The binder covers a helical face of the target, a valyl-tRNA synthetase tRNA-binding arm domain-containing protein from Phocaeicola vulgatus. Aliphatic and aromatic side chains run along this face, interspersed with charged and polar ones. All structures and binding effects described here are computed, and confirming them would take experiments.

Target sequence: MTGYINRQNENLLDNIIDRIEYFKGFISKIEEKLKNDSFINKAPESIIKREKQKLEDSKSQLLLLQEKMRTITNE

Starting binder, a 78-residue minibinder with three helices: DEEEEEEFEAALANLSPSSRRAIKRALKRFERKMAGVARAAARKREEGEPEAMVESEMEDMMFEATFELLQDILNILQ

The predicted pose of the binder on its target:
């Protein structure tokens, strides 16, 4: 567990950056799972489809957040 | 990415006080959810659920909590 559990973070920026990096970690884990031959060849198709959907949704959310942050800084 | 961090820093510096408070509330809610994940995992282990299943269920709950946090932040930044 990271140090943010059961702690109050008063540095808002660092906390948000940590959460975004944490989320990128989930995306990487899903990508690795989908490249794993044992998983792809042995897992039920419904599980593989669920992981693919999770990956697509996660990447879309991350891009939207990044775009929104950029738009705010340009105002 | 260093450029990305600079963009986040600038965006956060421009937030209204109400938006900053809303983001702080979202982070506290996330922290409570993560504490809940830990308690759920402890209960499942006590009930004899196999460790691999507990870990998989924890990862799913942590992913969901994190997805919801980023969604909350995105909505606040509107």
């Amino acid at each position: 567990m990271t140090g943010y559990i059961n702690r109050q973070n008063e540095n808002l920026l660092d906390n948000i950056i940590d959460r975004i990096e944490y989320f990128k970690g989930f995306i990487s884990k899903i990508e690795e799972k989908l490249k794993n031959d044992s998983f792809i060849n042995k897992a039920p198709e419904s599980i593989i489809k669920r992981e693919k959907q999770k990956l697509e949704d996660s990447k879309s959310q991350l891009l939207l957040l990044q775009e929104k942050m950029r738009t705010i800084t340009n105002e | 990415d260093e450029e990305e961090e600079e963009e986040f820093e600038a965006a956060l510096a421009n937030l209204s006080p109400s938006s900053r408070r809303a983001i702080k509330r979202a982070l506290k809610r996330f922290e409570r959810k993560m504490a809940g994940v830990a308690r759920a995992a402890a209960r499942k282990r006590e009930e004899g659920e196999p460790e691999a299943m507990v870990e998989s269920e924890m990862e799913d709950m942590m992913f969901e909590a994190t997805f919801e946090l980023l969604q909350d932040i995105l909505n606040i930044l509107q």

The binder's first helix lies against target Leu13, Ile17, Met69 and Arg70, and its second against target Leu12, Asn15 and Arg19. Its third runs past target Phe26, Phe23, Gln61 and Leu65. Each round mutates the parent sequence, meaning the best binder so far.

Round 1 tests E9L+L77Y. Binder Glu9 rests on target Leu13, while binder Leu77 contacts target Lys68, Met69 and Ile72. With both mutations in place, the binder is predicted to underperform the parent sequence, which is retained. The new residues keep those partners, but binder Ala11 loses target Met69 and binder Arg20 loses target Leu12. The bulkier tyrosine may shift the fit, though either mutation could be responsible.

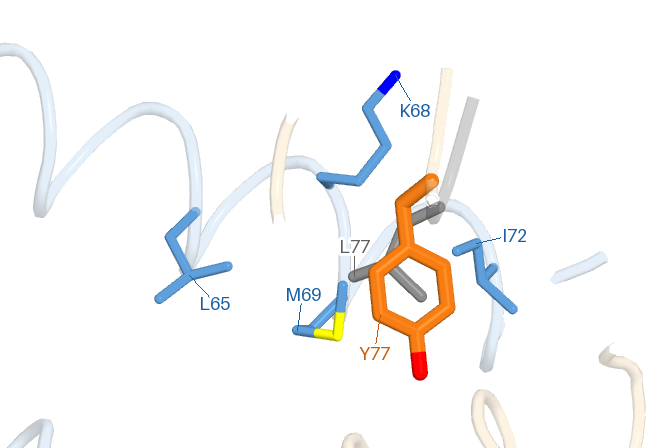
L77Y, with the old side chain in gray, the new one in orange, and target Leu65, Lys68, Met69 and Ile72 in blue. In every panel, a dashed line is a polar contact in that particular model; the text goes by what most predictions agree on, which may be fewer bonds.

Round 2 tests E7D+E59N. Binder Glu7 lies against target Arg70, and binder Glu59 grazes target Phe26 and Lys29. Modelled binding is essentially unaltered, and neither mutation is kept. Asp7 adds a salt bridge to target Arg70, while Asn59 stays peripheral. Water may compete with the new charge pair and limit its value.

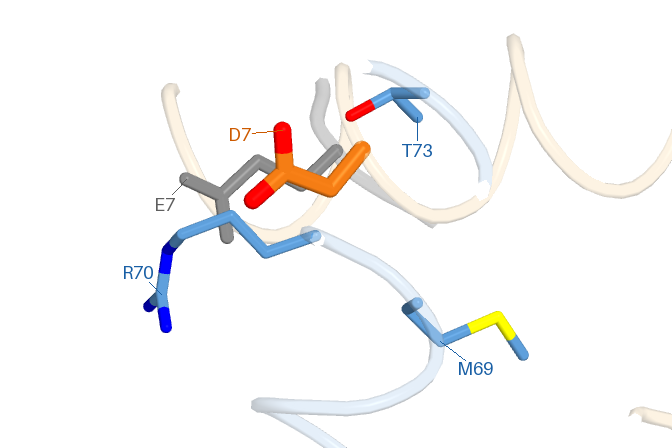
E7D beside target Met69, Arg70 and Thr73.

Round 3 tests F67K. Binder Phe67 sits against target Phe23, Asp57 and Gln61. The variant is predicted to be a weaker binder than the parent sequence and is dropped. Lys67 forms a salt bridge with target Asp57 and keeps a backbone hydrogen bond to target Gln61, but the ring's packing disappears, as does binder Gln71's hydrogen bond. A charge pair seems a poor substitute for nonpolar surface here.

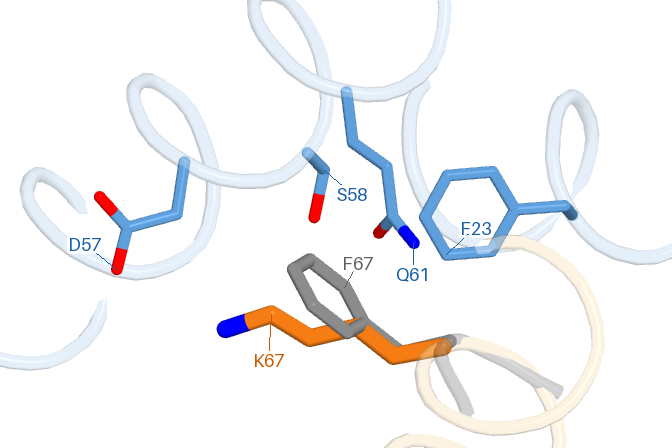
F67K among target Phe23, Asp57, Ser58 and Gln61.

Round 4 tests F8L+L74I. Binder Phe8 touches target Ile20 and Met69, and binder Leu74 touches target Leu64, Leu65 and Lys68. For predicted binding, the pair is beneficial, and this variant becomes the parent sequence. Leu8 trades target Ile20 for Leu13 and Ile16, Ile74 adds target Gln61, and binder Met62 reaches target Tyr22. The smaller leucine may settle better among the aliphatic side chains, but this round cannot separate the two mutations.

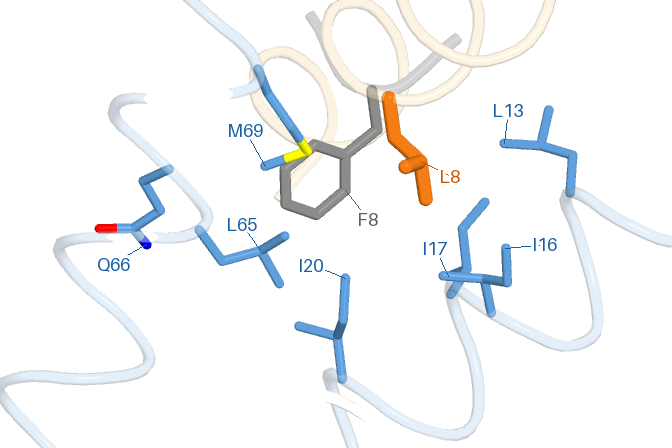
F8L with target Leu13, Ile16, Ile20, Met69 and their neighbors.

Round 5 tests E7R. Binder Glu7 now only brushes target Gln66, Met69, Arg70 and Thr73. With E7R in place, the binder is expected to match the parent sequence, so glutamate stays. Arg7 lies against target Arg70, and the tolerated reversal suggests that charge matters little here.

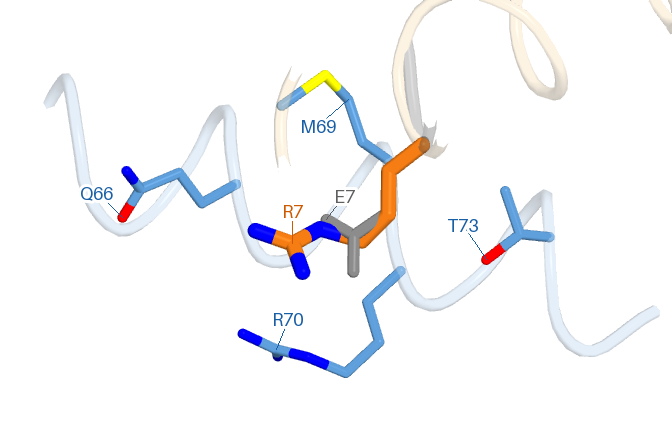
E7R near target Gln66, Met69, Arg70 and Thr73.

Round 6 tests F67M+Q78W. Binder Phe67 contacts target Phe23, Asp57 and Gln61, while the binder's terminal Gln78 hardly reaches target Lys68. The prediction is impaired binding, and both mutations are discarded. Met67 keeps the ring's partners and adds target Ser58, and Trp78 spreads over target Leu65, Lys68, Met69 and Ile72. Binder Met62, Ile74 and Leu77 each lose some packing, however. Either the missing flat ring or crowding by tryptophan could outweigh the gains.

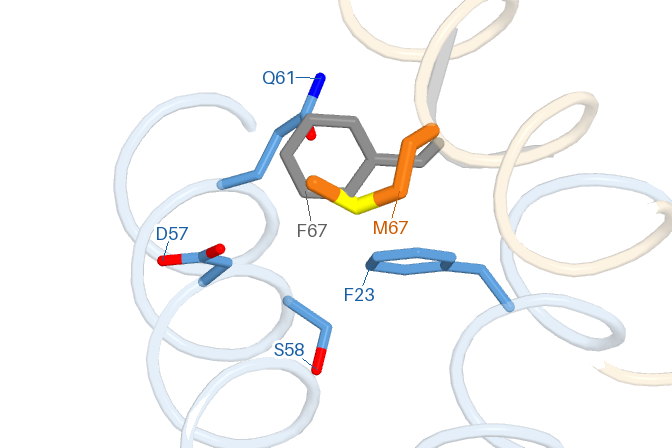
F67M among target Phe23, Asp57, Ser58 and Gln61.

Round 7 tests M62V+F67N. Binder Met62 leans on target Tyr22, and binder Phe67 on target Phe23, Asp57 and Gln61. This variant is computed to be a far weaker binder, and the parent sequence stands. Val62 still touches target Tyr22, whereas Asn67 hydrogen-bonds to target Gln61 without replacing the ring's packing. Given F67K, losing phenylalanine is the likelier cause.

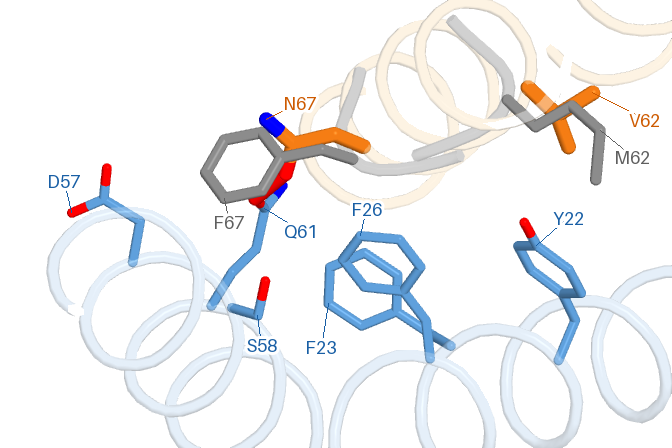
M62V+F67N with target Tyr22, Phe23, Phe26, Asp57, Ser58 and Gln61.

Round 8 tests I73T+Q78H. Binder Ile73 presses against target Ile16, and binder Gln78 skims target Lys68. The pair is strongly detrimental to predicted binding and is rejected. Thr73 makes only faint contact with target Ile16 and Leu65, while His78 remains marginal. Placing a smaller, polar side chain against a hydrophobic patch probably explains the loss, although I73T is not tested alone.

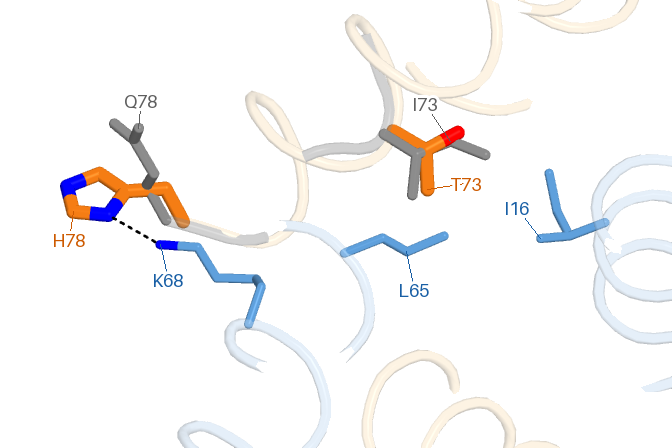
I73T+Q78H with target Ile16, Leu65 and Lys68.

Round 9 tests E5G+L77I. Binder Glu5 touches target Ile17, and binder Leu77 touches target Lys68 and Ile72. With these mutations, the binder is predicted to equal the parent sequence, which is retained. Gly5 nearly loses contact with the target, and Ile77 keeps both partners. The glutamate's contact appears dispensable, and the leucine isomer seems an adequate substitute.

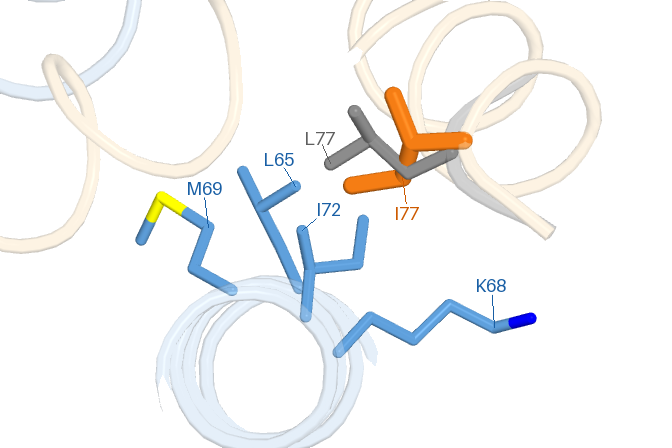
L77I beside target Leu65, Lys68, Met69 and Ile72.

Round 10 tests E9I+L70F. Binder Glu9 meets target Leu13, and binder Leu70 meets target Phe23 and Gln61. Modelled binding is impaired, so neither is kept. Ile9 retains its partner, while Phe70 additionally reaches target Arg19, Ile20 and Leu65. The contacts do not explain the decline. The ring may be too large, or replacing binder Glu9 with a hydrophobic residue may carry a cost, as it also might in round 1.

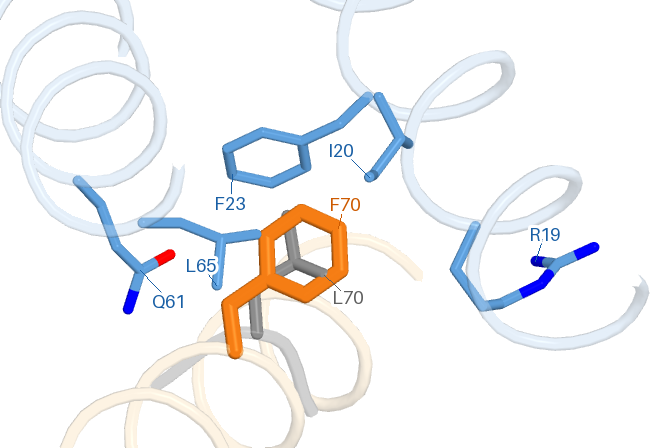
L70F among target Arg19, Ile20, Phe23, Gln61 and Leu65.

Round 11 tests D60P+L70E. Binder Asp60 forms salt bridges with target Arg50 and Lys54, close to the like charge of target Glu51, and binder Leu70 rests on target Phe23 and Gln61. The variant is predicted to bind far more weakly than the parent sequence and is dropped. It cannot be placed reliably on the target, so its contacts are unknown. Proline can disrupt a helix and burying glutamate is costly, making both plausible causes.

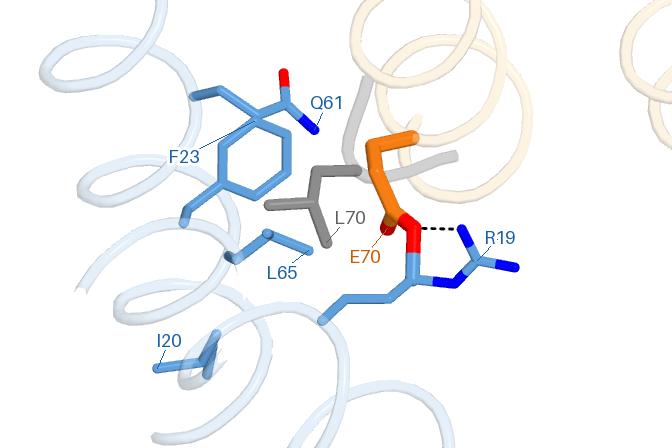
L70E with target Arg19, Ile20, Phe23, Gln61 and Leu65.

Round 12 tests T66Y. Binder Thr66 touches only target Phe23. The mutation is beneficial for predicted binding and enters the parent sequence. Tyr66 lies against target Arg19, Tyr22, Phe23 and Phe26 and hydrogen-bonds to the arginine. Its ring probably fills space along this aromatic cluster that threonine leaves open. The hydrogen bond is absent from later models, so packing is the more convincing explanation.

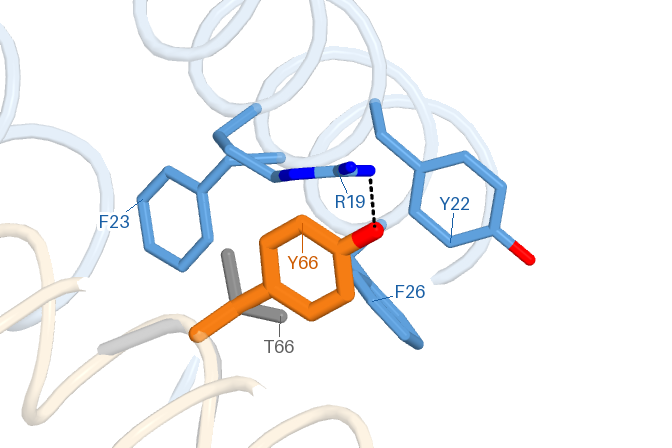
T66Y beside target Arg19, Tyr22, Phe23 and Phe26.

Round 13 tests E5D. Binder Glu5 lies on target Ile17. With E5D in place, the binder is computed to match the parent sequence, and the mutation is set aside. Asp5 keeps the contact and sits near the like charge of target Glu21. As with glycine, this position seems to contribute little.

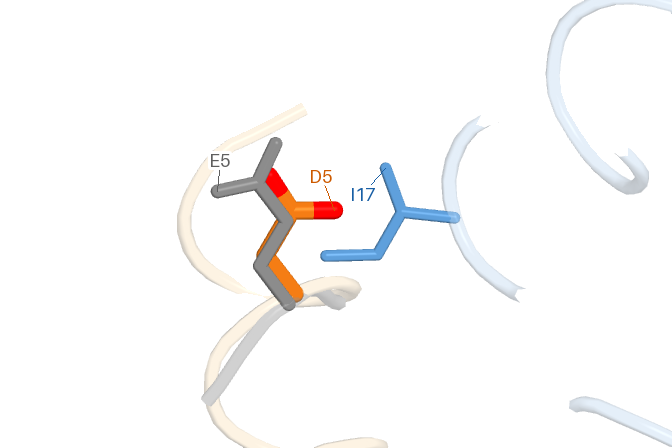
E5D next to target Ile17.

Round 14 tests I74L, restoring the starting residue. Binder Ile74 contacts target Gln61, Leu64, Leu65 and Lys68. The prediction is essentially unaltered binding, so isoleucine stays. Leu74 gives up only target Gln61. Either isomer apparently suits this patch, which points to F8L as the likely source of the gain in round 4.

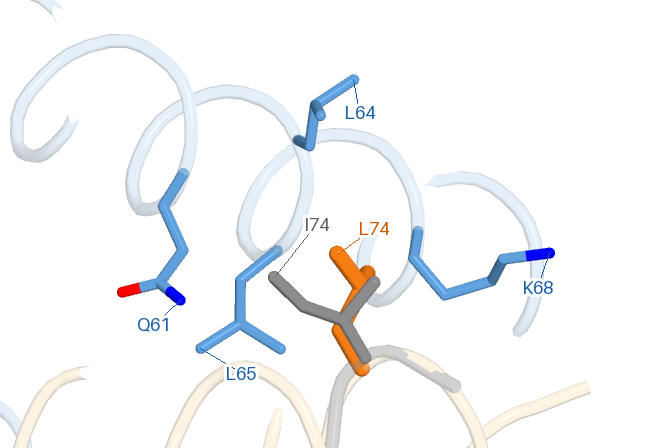
I74L among target Gln61, Leu64, Leu65 and Lys68.

Round 15 tests N14I. Binder Asn14 touches target Ile72. The variant is about the same as the parent sequence in predicted binding and is not adopted. Ile14 keeps that contact while binder Ala11 loses its own with the same residue, so any benefit may be offset.

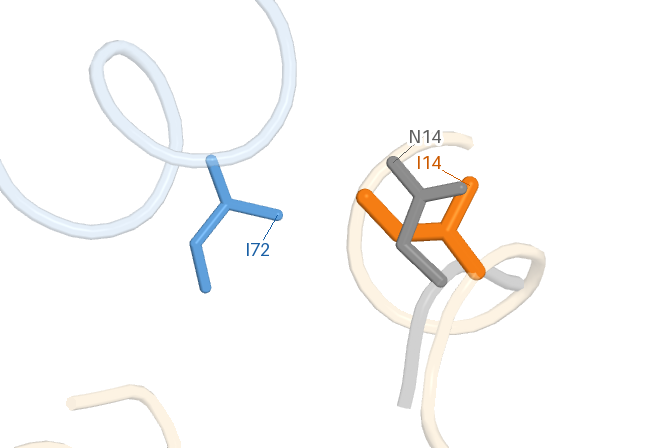
N14I next to target Ile72.

Round 16 tests E7L+A11V. Binder Glu7 rests against target Arg70, and binder Ala11 against target Met69 and Ile72. For modelled binding, the pair is beneficial, and both join the parent sequence. Leu7 covers target Met69, Arg70 and Thr73, Val11 keeps alanine's partners, and binder Glu3 gains a salt bridge to target Arg70. Together, the mutations probably bury more nonpolar surface around the target methionine.

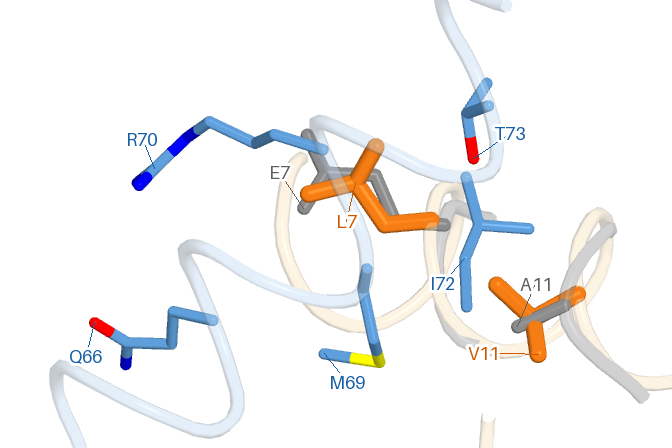
E7L+A11V with target Gln66, Met69, Arg70, Ile72 and Thr73.

Round 17 tests L7R. Binder Leu7 contacts target Met69, Arg70 and Thr73. With L7R in place, the binder is expected to match the parent sequence, so leucine remains. Arg7 preserves this packing and adds a hydrogen bond to target Thr73 and a salt bridge to target Glu75, while binder Glu3 loses its salt bridge. Arginine's long stem may stand in for leucine, or Val11 may supply most of the previous gain.

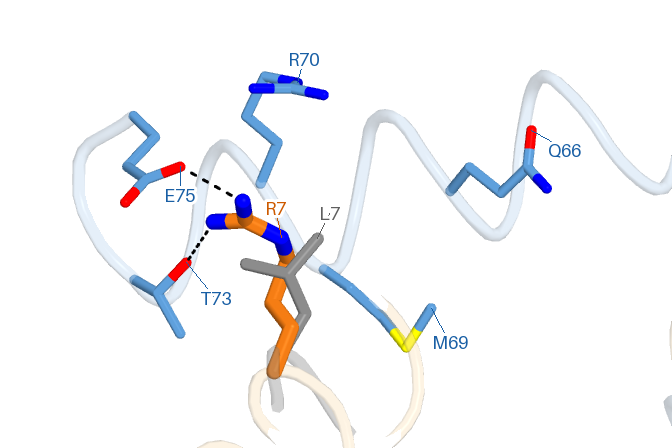
L7R near target Gln66, Met69, Arg70, Thr73 and Glu75.

Round 18 tests A10V. Binder Ala10 just grazes target Thr73. Computed binding is about unchanged, and alanine is kept. Val10 makes fuller contact with that threonine, and binder Arg20 hydrogen-bonds to target Asn9, but these additions may be too peripheral to matter.

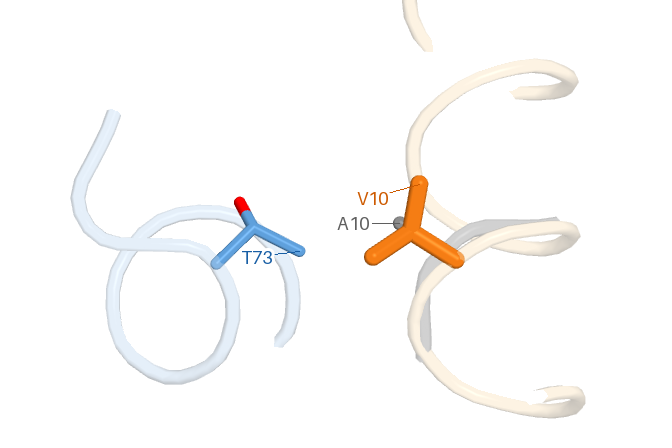
A10V next to target Thr73.

Round 19 tests Y66M+Q78N. Binder Tyr66 covers target Arg19, Tyr22, Phe23 and Phe26, while binder Gln78 brushes target Lys68 and Ile72. The variant is predicted to be a weaker binder, and the parent sequence stands. Met66 keeps the same partners and Asn78 hydrogen-bonds to target Lys68, but binder Leu8, Met62 and Phe63 lose target Ile17, Tyr22 and Phe23, respectively. A flexible methionine may support the aromatic cluster less well than a ring, though Q78N could also contribute.

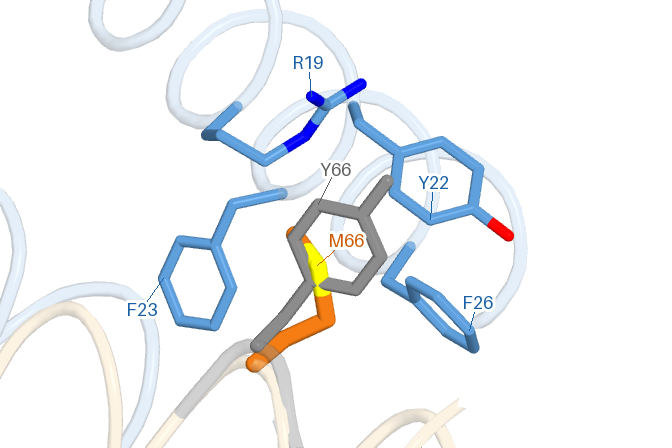
Y66M beside target Arg19, Tyr22, Phe23 and Phe26.

The best design overall carries E7L+F8L+A11V+T66Y+L74I. It is predicted to bind far better than the starting binder, and its interface is modelled with confidence.

Its sequence: DEEEEELLEAVLANLSPSSRRAIKRALKRFERKMAGVARAAARKREEGEPEAMVESEMEDMMFEAYFELLQDIINILQ

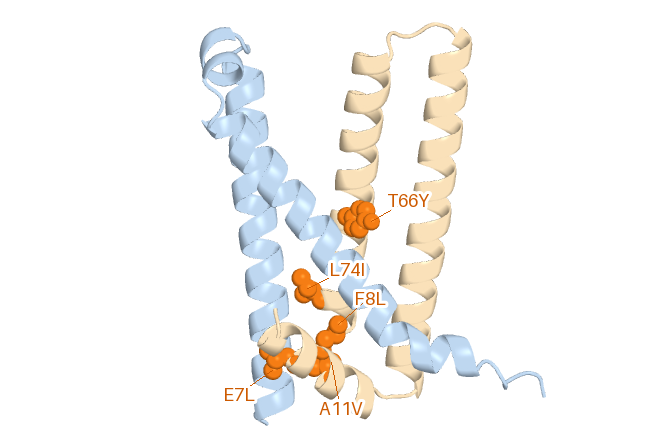
The whole final complex, with the target in pale blue, the binder in pale orange and the side chains that differ from the start as orange spheres.

The predictions favor a binder whose third helix brings aromatic rings to the region around target Phe23. Binder Tyr66, against target Arg19, Tyr22, Phe23 and Phe26, and binder Phe67, against target Phe23, Asp57 and Gln61, have the clearest support. Binder Phe63 extends that surface but is untested. Nearby, the predictions favor aliphatic binder residues: leucine at 70 facing target Phe23, isoleucine at 73 facing target Ile16, and either isomer at 74 and 77. The evidence at 70, 73 and 77 comes only from paired mutations.

On the binder's first helix, the favored combination is Leu8 against target Leu13, Ile16 and Met69, Val11 against target Met69 and Ile72, and leucine or arginine at 7. Binder positions 5, 10 and 14 tolerate the substitutions tried. The predictions argue against charged or small polar residues at binder positions 67, 70 and 73 and, less certainly, against methionine in place of the rings at 66 and 67, proline within the third helix, hydrophobic replacements for Glu9, and bulky aromatics at 70, 77 or 78. Extra salt bridges and hydrogen bonds bring little predicted benefit on their own, so well-fitted nonpolar packing takes priority.